Designing a minibinder against Cas2

The target is the CRISPR-associated protein Cas2 from Bacillota.

Target sequence: MTTYLISYDLMDKDKNYDGVAEAIKSCSTGVWCRPLASVFLIESYLSAQEISNAIKAKVDADDKWLVIEVKNNKYGVLKRDMWEYMNKNMFI

Starting minibinder: GEEEESEYSPEDSNSPQYRLQRIGRQVVLRVRKKNREISREVDKLIGKIIYRAMKKGDYEKAEKLLKRLRDNPDPDEVLEILKAYLQ

A model of the two together, with the target as the first chain:
Amino acid sequence: MTTYLISYDLMDKDKNYDGVAEAIKSCSTGVWCRPLASVFLIESYLSAQEISNAIKAKVDADDKWLVIEVKNNKYGVLKRDMWEYMNKNMFI
Amino acid sequence: GEEEESEYSPEDSNSPQYRLQRIGRQVVLRVRKKNREISREVDKLIGKIIYRAMKKGDYEKAEKLLKRLRDNPDPDEVLEILKAYLQ
């Protein structure tokens, strides 16, 4: 199982954000979080390409996204419960 | 039912897909505790099983298999059963 950061930039801000979010969650092992509005961290059985293909099915030709494997070397400013979730459930 | 929007995954859900994802995770983690090298292959095979179940919209056989494997303490046996299932 691999942990990915997923970030996306949809050109139409009012369109299909929910579809993209559901596709990302569906690619997970059931372990995911959304630390920022357009950013997911997910644990997945899938390759980055397979996850990217699932996102592609939900977006328009002008939209952009990134799927990148990440390690447990993190720091920033987030809500305390978000840090607690990541530390308990992810990178195991 | 309808799910509330959340910032992280819920601990439980009635979704058959979600259950399958979580059970598969339990199998991988159990195997990894005993044999990390075998767990890497088990991870890949479970991913294939879940992907096929999602494509077909049919989770029942996969869920039964993964529940059985979750209870099996032998990494080599888990691996062989997964290989046989995917043939």

All structures and binding changes described here are computed predictions, not experimental observations.

Round 1 changes binder arginine 25 to glutamate and aspartate 43 to proline. Arg25 forms a salt bridge with target Glu43 and lies against Met1, Thr29 and Val31, while Asp43 hydrogen-bonds to the target's Met1 backbone. Predicted binding is far weaker, and no reliable complex emerges. Charge repulsion and a proline-distorted helix are both plausible causes.

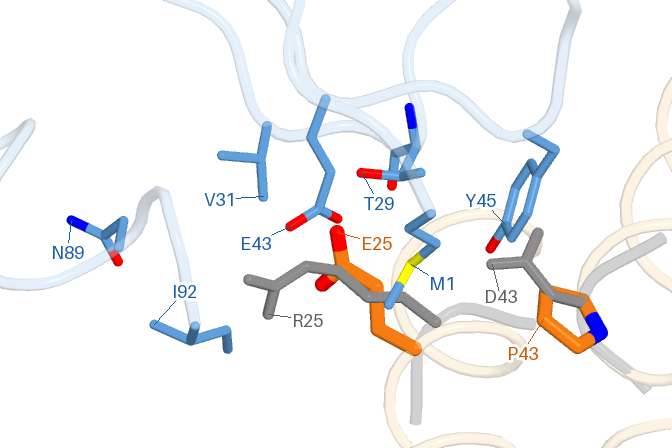
Arg25 to Glu and Asp43 to Pro overlaid on the earlier pose near target Met1 and Glu43, with old side chains gray, new ones orange and target residues blue. The close-ups each come from a single predicted structure, whose polar contacts are dashed; some don't hold up in repeat predictions, and the text doesn't count them.

In round 2, binder tyrosine 18 goes to histidine and arginine 22 to glutamine. Both original residues rest on target Gly30, and Arg22 hydrogen-bonds to its backbone. Computed binding goes down. Gln22 keeps the bond, but His18 only grazes Gly30, and binder Ser9 loses its bond to target Tyr85. Thinner packing may be responsible.

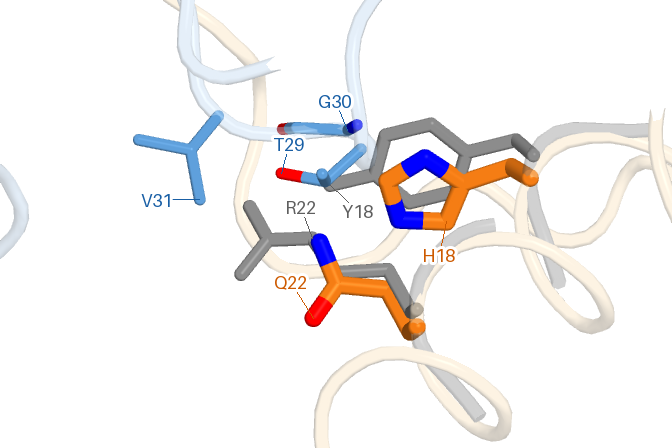
Arg22 to Gln and Tyr18 to His beside target Gly30.

Round 3 pairs arginine 25 to glutamine with aspartate 43 to proline, at the binder's contacts with target Glu43 and Met1. The variant ranks far worse and cannot be placed with confidence. Avoiding a negative charge at position 25 is evidently not enough, though the proline confounds the comparison.

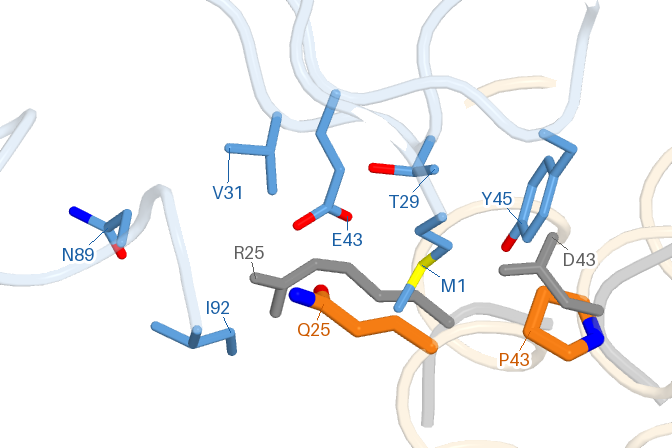
Arg25 to Gln and Asp43 to Pro on the earlier pose, near target Met1 and Glu43.

Round 4 takes binder arginine 22 to methionine and arginine 32 to phenylalanine. These arginines hydrogen-bond to the target backbone at Gly30 and Ile92, respectively. The modelled interaction gets much weaker, with no dependable pose. Neither new side chain can donate a hydrogen bond, which may explain the loss.

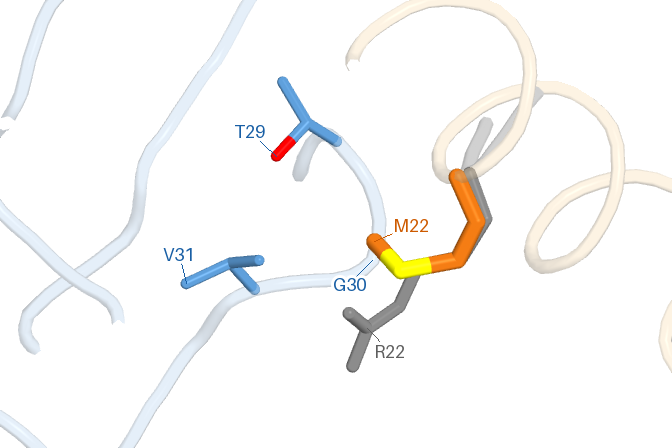
Arg22 to Met on the earlier pose, near target Gly30.

Round 5 changes binder tyrosine 8 to tryptophan and aspartate 43 to tryptophan. Tyr8 sits against target Cys33, Met82 and Tyr85 and hydrogen-bonds to Asp81, while Asp43 bonds to target Met1. This is expected to be a weaker binder. Trp8 keeps its neighbors and Trp43 spreads across the target from Met1 to Tyr45, but both hydrogen bonds disappear. Extra bulk apparently does not compensate.

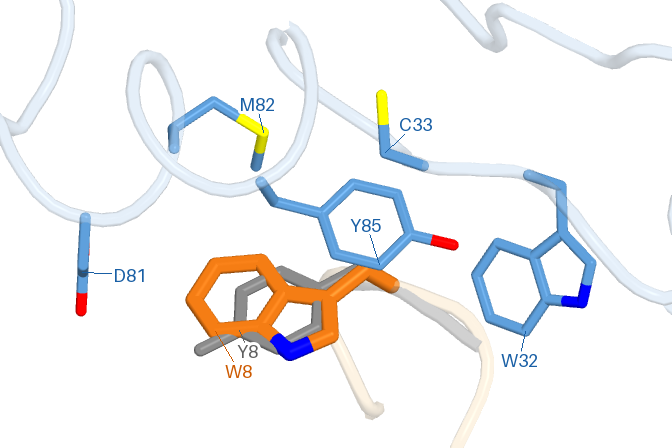
Tyr8 to Trp among target Cys33, Asp81, Met82 and Tyr85.

The replacements in round 6 are aspartate 43 to asparagine, at the binder's contact with target Met1, and glycine 47 to asparagine, where it skims target Tyr45. Computed binding drops sharply and the placement becomes uncertain. Asp43's charge may matter, or position 47 may lack room for a side chain.

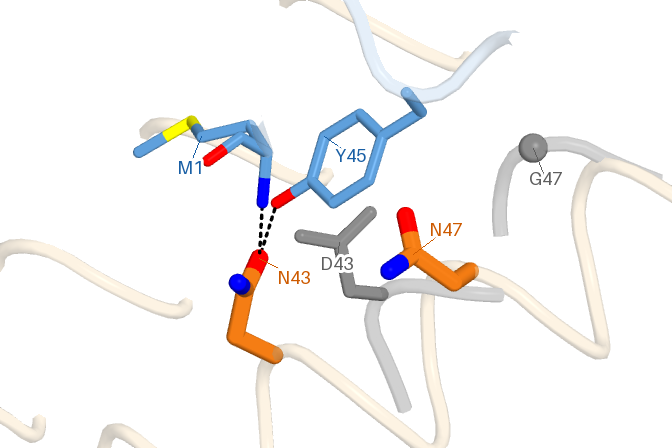
Asp43 to Asn and Gly47 to Asn near target Met1 and Tyr45.

Round 7 combines binder arginine 25 to glutamine with arginine 32 to glutamate, at the contacts with target Glu43 and Ile92. Predicted binding is much weaker, without a trustworthy pose. Gln25 cannot form the salt bridge, and Glu32 may be repelled by the carboxylate at Ile92, where the target chain ends.

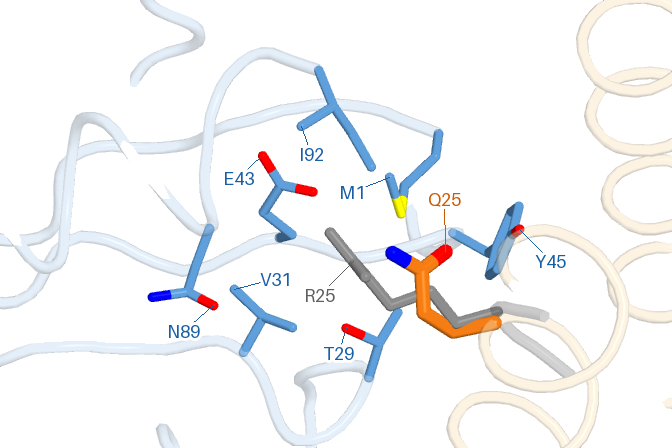
Arg25 to Gln near target Val31, Glu43 and Asn89.

Round 8 tries binder serine 9 to tyrosine and tyrosine 18 to glutamine. Ser9 hydrogen-bonds to target Gly30, Trp32 and Tyr85, and Tyr18 covers Gly30. The design ranks worse. Tyr9 moves to target Met82 and Tyr85, Gln18 bonds to target Lys25 and Ser28, and the neighboring binder residues rearrange. The large ring probably cannot fit where serine sat.

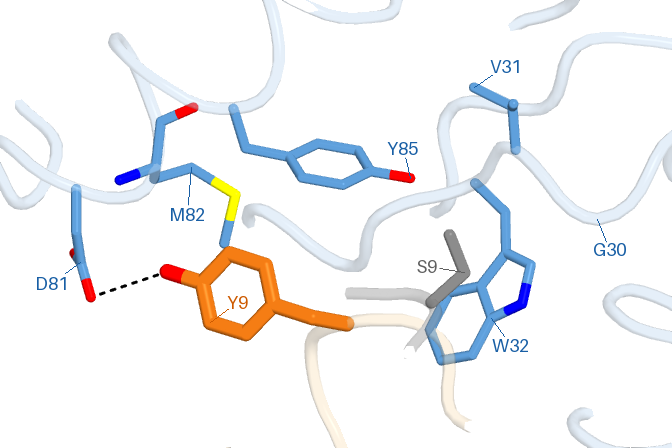
Ser9 to Tyr near target Trp32, Met82 and Tyr85.

In round 9, binder tyrosine 8 goes to phenylalanine and tyrosine 18 to arginine, where they meet target Asp81 and Gly30, respectively. The modelled interaction weakens. Phe8 preserves the packing but lacks the hydroxyl that bonded to Asp81, and Arg18 only brushes target Gly30 and Trp32. These losses seem to outweigh a new salt bridge from binder Glu11 to target Lys88.

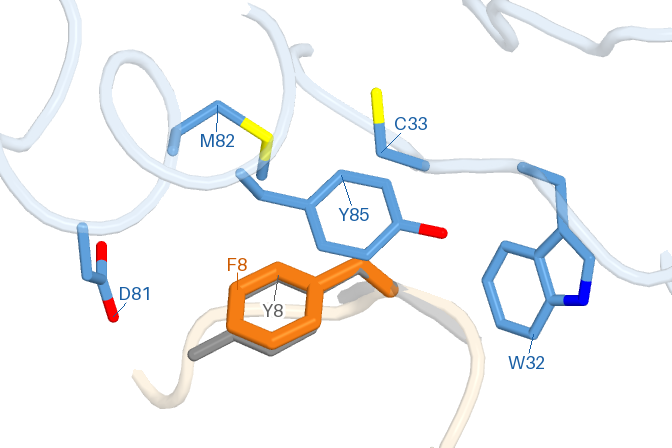
Tyr8 to Phe beside target Asp81, Met82 and Tyr85.

Round 10 changes binder glutamate 7 to arginine and aspartate 43 to lysine. Glu7 forms a salt bridge with target Lys79, and Asp43 bonds to target Met1. Predicted binding is weaker, and the pose is unresolved. Both charge reversals could bring repulsion, from Lys79 and from the target's amino terminus.

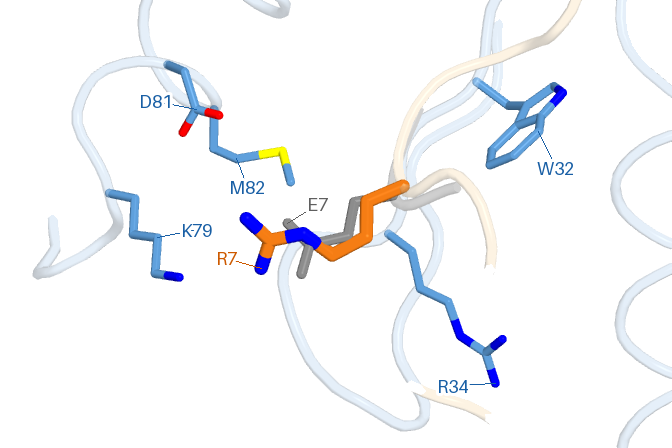
Glu7 to Arg near target Arg34 and Lys79.

Round 11 takes binder glutamine 21 to leucine and arginine 22 to methionine. Their side chains hydrogen-bond to the target backbone, Gln21 at Ser26 and Ser28, and Arg22 at Gly30. Computed binding goes down, with no convincing placement. Nonpolar side chains would presumably leave these backbone groups unpartnered.

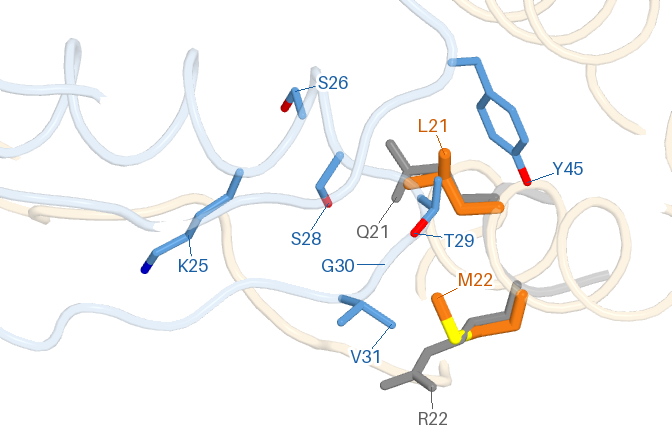
Gln21 to Leu and Arg22 to Met on the earlier pose, along target Ser26 to Gly30.

Round 12 changes binder methionine 54 to histidine and lysine 61 to arginine. Met54 leans on target Ser26, while Lys61 has no lasting contact. Predicted binding is stronger, and this becomes the current lead. His54 just reaches target Glu50, and Arg61 stays off the interface. The binder shifts, bringing its Gln17 against target Leu46 and its Tyr18 against Ser26 and Ser28, while its Tyr8 and Ser9 lose hydrogen bonds. The new seating may explain the gain better than either side chain's own contacts.

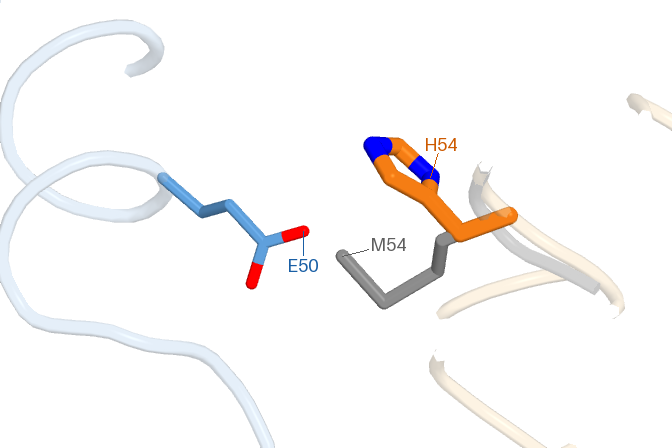
Met54 to His near target Glu50, with the old binder laid onto the new pose.

Round 13 adds binder asparagine 14 to methionine and tyrosine 51 to arginine. Asn14 has no persistent partner, and Tyr51 grazes target Glu50. The variant ranks better and takes over as the current lead. Arg51 hydrogen-bonds to the target's Tyr45 backbone, and another shift settles binder His54 against target Leu46 and Glu50. Met14 makes no steady contact, so arginine's reach and charge near Glu50 are the likelier explanation, although neither replacement is tested alone.

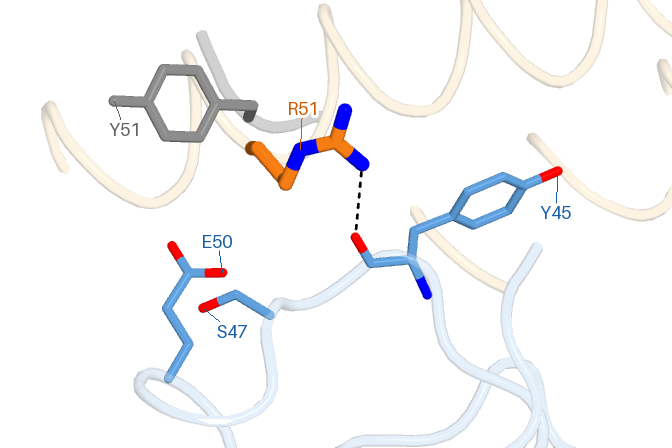
Tyr51 to Arg near target Tyr45, Ser47 and Glu50.

Round 14 tries binder valine 28 to isoleucine and glycine 47 to glutamate. Val28 touches target Met1, and Gly47 lies just beside target Tyr45. The result is expected to be a much weaker binder. It docks differently, with Ile28 off the target and Glu47 brushing target Lys88. As in round 6, a side chain at position 47 may obstruct close approach.

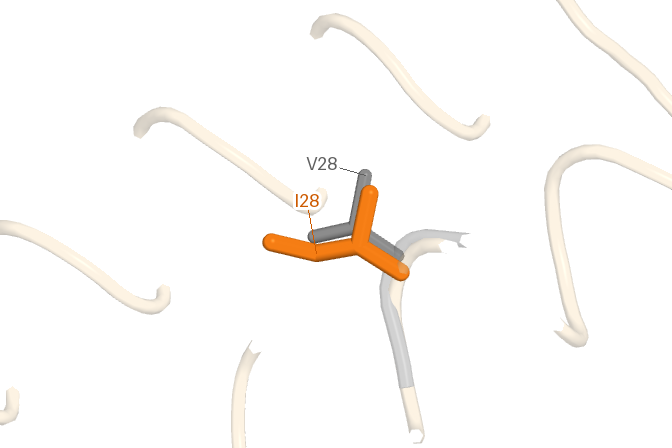
Val28 to Ile, with the old binder laid onto the new pose and no target residue near enough to draw.

In round 15, binder arginine 32 goes to aspartate and aspartate 43 to glutamate. Arg32 holds target Ile92, and Asp43 now hydrogen-bonds to both target Met1 and Tyr45. The modelled interaction gets far weaker and no pose is well supported. Asp32 may repel the target's terminal carboxylate, and Glu43 in the binder may be too long for its site.

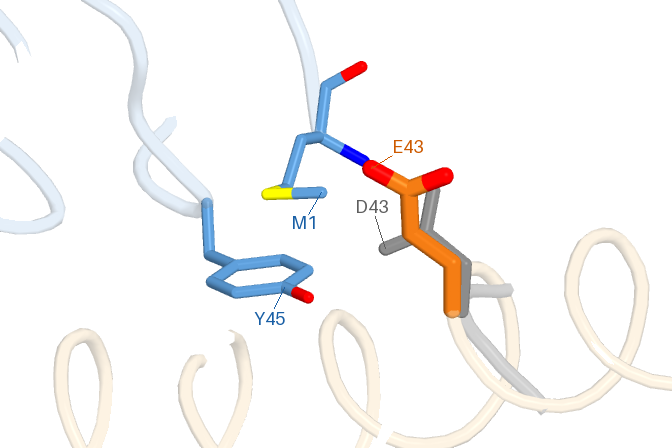
Asp43 to Glu on the earlier pose, near target Met1 and Tyr45.

Round 16 changes binder proline 16 to arginine and glutamine 17 to leucine. Pro16 has no regular contact, while Gln17 hydrogen-bonds to the target's Ser26 backbone. Computed binding goes up, making this the current lead. Leu17 nestles against target Leu46, as does binder Arg51, and binder Met14 reaches target Ser26, though binder His54 loses its packing. The leucine pairing plausibly helps, and Arg16, which stays off the target, may steady the helix by replacing proline.

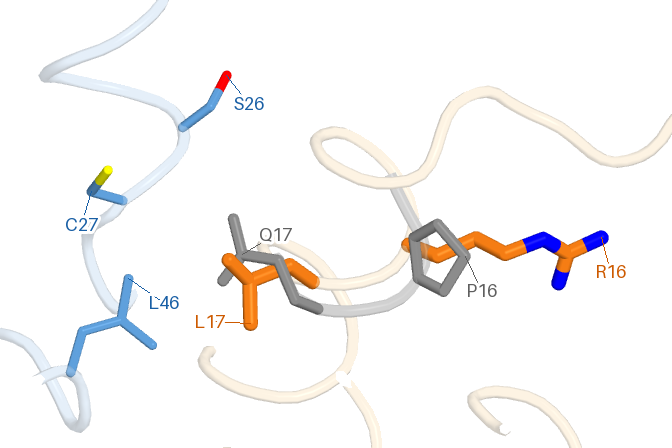
Gln17 to Leu and Pro16 to Arg near target Ser26 and Leu46.

Round 17 takes binder tyrosine 18 to alanine and aspartate 71 to glutamate. Tyr18 lies on target Ser26 and Gly30, and Asp71 has no stable partner. Predicted binding is about the same, so the current lead stays. Ala18 still touches Ser26 and Glu71 remains off the target, suggesting that the ring contributes little in this pose.

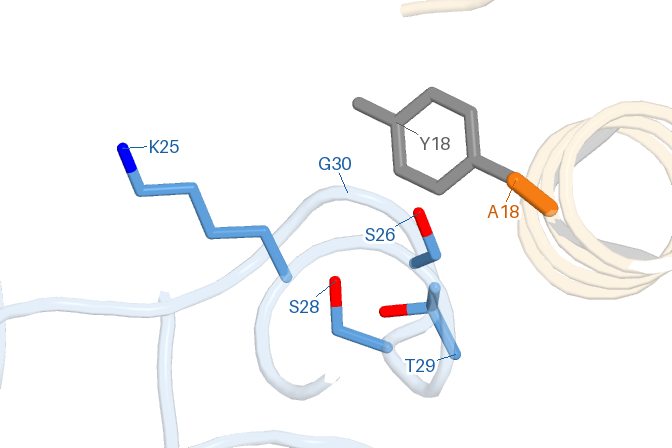
Tyr18 to Ala near target Ser26 and Gly30.

Round 18 changes binder glutamine 21 to aspartate and arginine 32 to tyrosine. Gln21 now hydrogen-bonds to target Cys27, Ser28, Ser44 and Tyr45, and Arg32 to target Ile92. The design ranks far worse, with no credible pose. Aspartate is shorter and cannot donate hydrogen bonds as glutamine does, while tyrosine lacks arginine's charge, so both sites probably suffer.

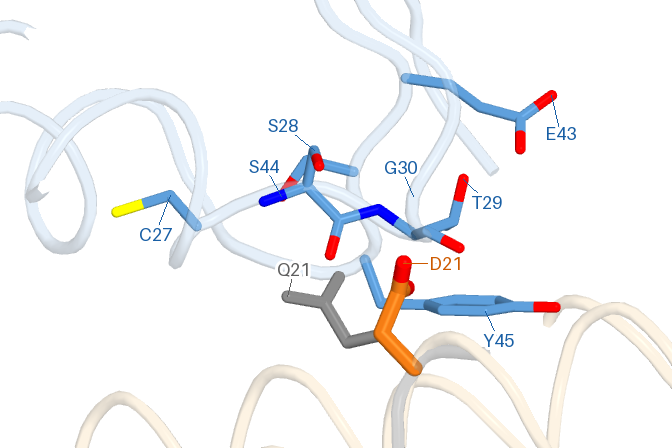
Gln21 to Asp on the earlier pose, among target Cys27, Ser28, Ser44 and Tyr45.

The best design is the round 16 lead, which carries the replacements from rounds 12, 13 and 16. Its predicted binding is far stronger than the starting design's, and its interface is modelled with confidence.

Final sequence: GEEEESEYSPEDSMSRLYRLQRIGRQVVLRVRKKNREISREVDKLIGKIIRRAHKKGDYERAEKLLKRLRDNPDPDEVLEILKAYLQ

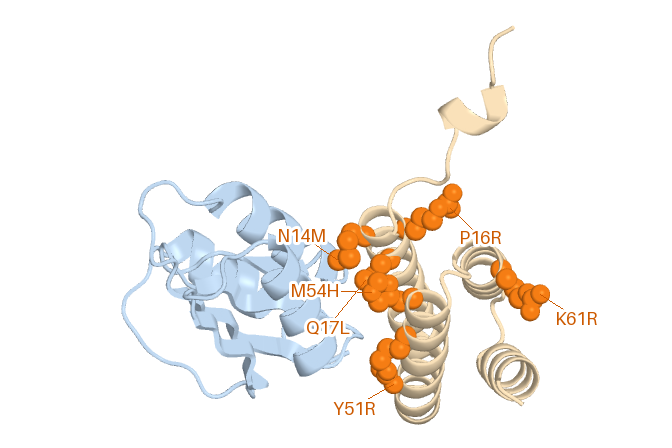
The final complex, with the target pale blue, the binder pale orange and side chains that differ from the start as orange spheres.

For this target, the predictions favor a polar core on the binder's second and third helices. Gln21 bonds to the target around Ser28 and Tyr45, Arg25 pairs with target Glu43, Arg32 holds target Ile92, and Asp43 engages target Met1 and Tyr45. Nonpolar binder residues surround them, with Val28 on target Met1, Leu29 on Ile92, and Ile46 and Ile50 on Tyr45. The better-ranked designs add Leu17 and Arg51 beside target Leu46 and Met14 on target Ser26, and no longer rely on the contacts of binder residues 5 to 9. Position 18 appears to tolerate alanine in the final pose.

The predictions disfavor removing or reversing the core charges, giving up the amide at binder position 21, placing proline at 43 or adding a side chain at 47. Because every replacement comes in a pair, these preferences for individual positions remain inferences.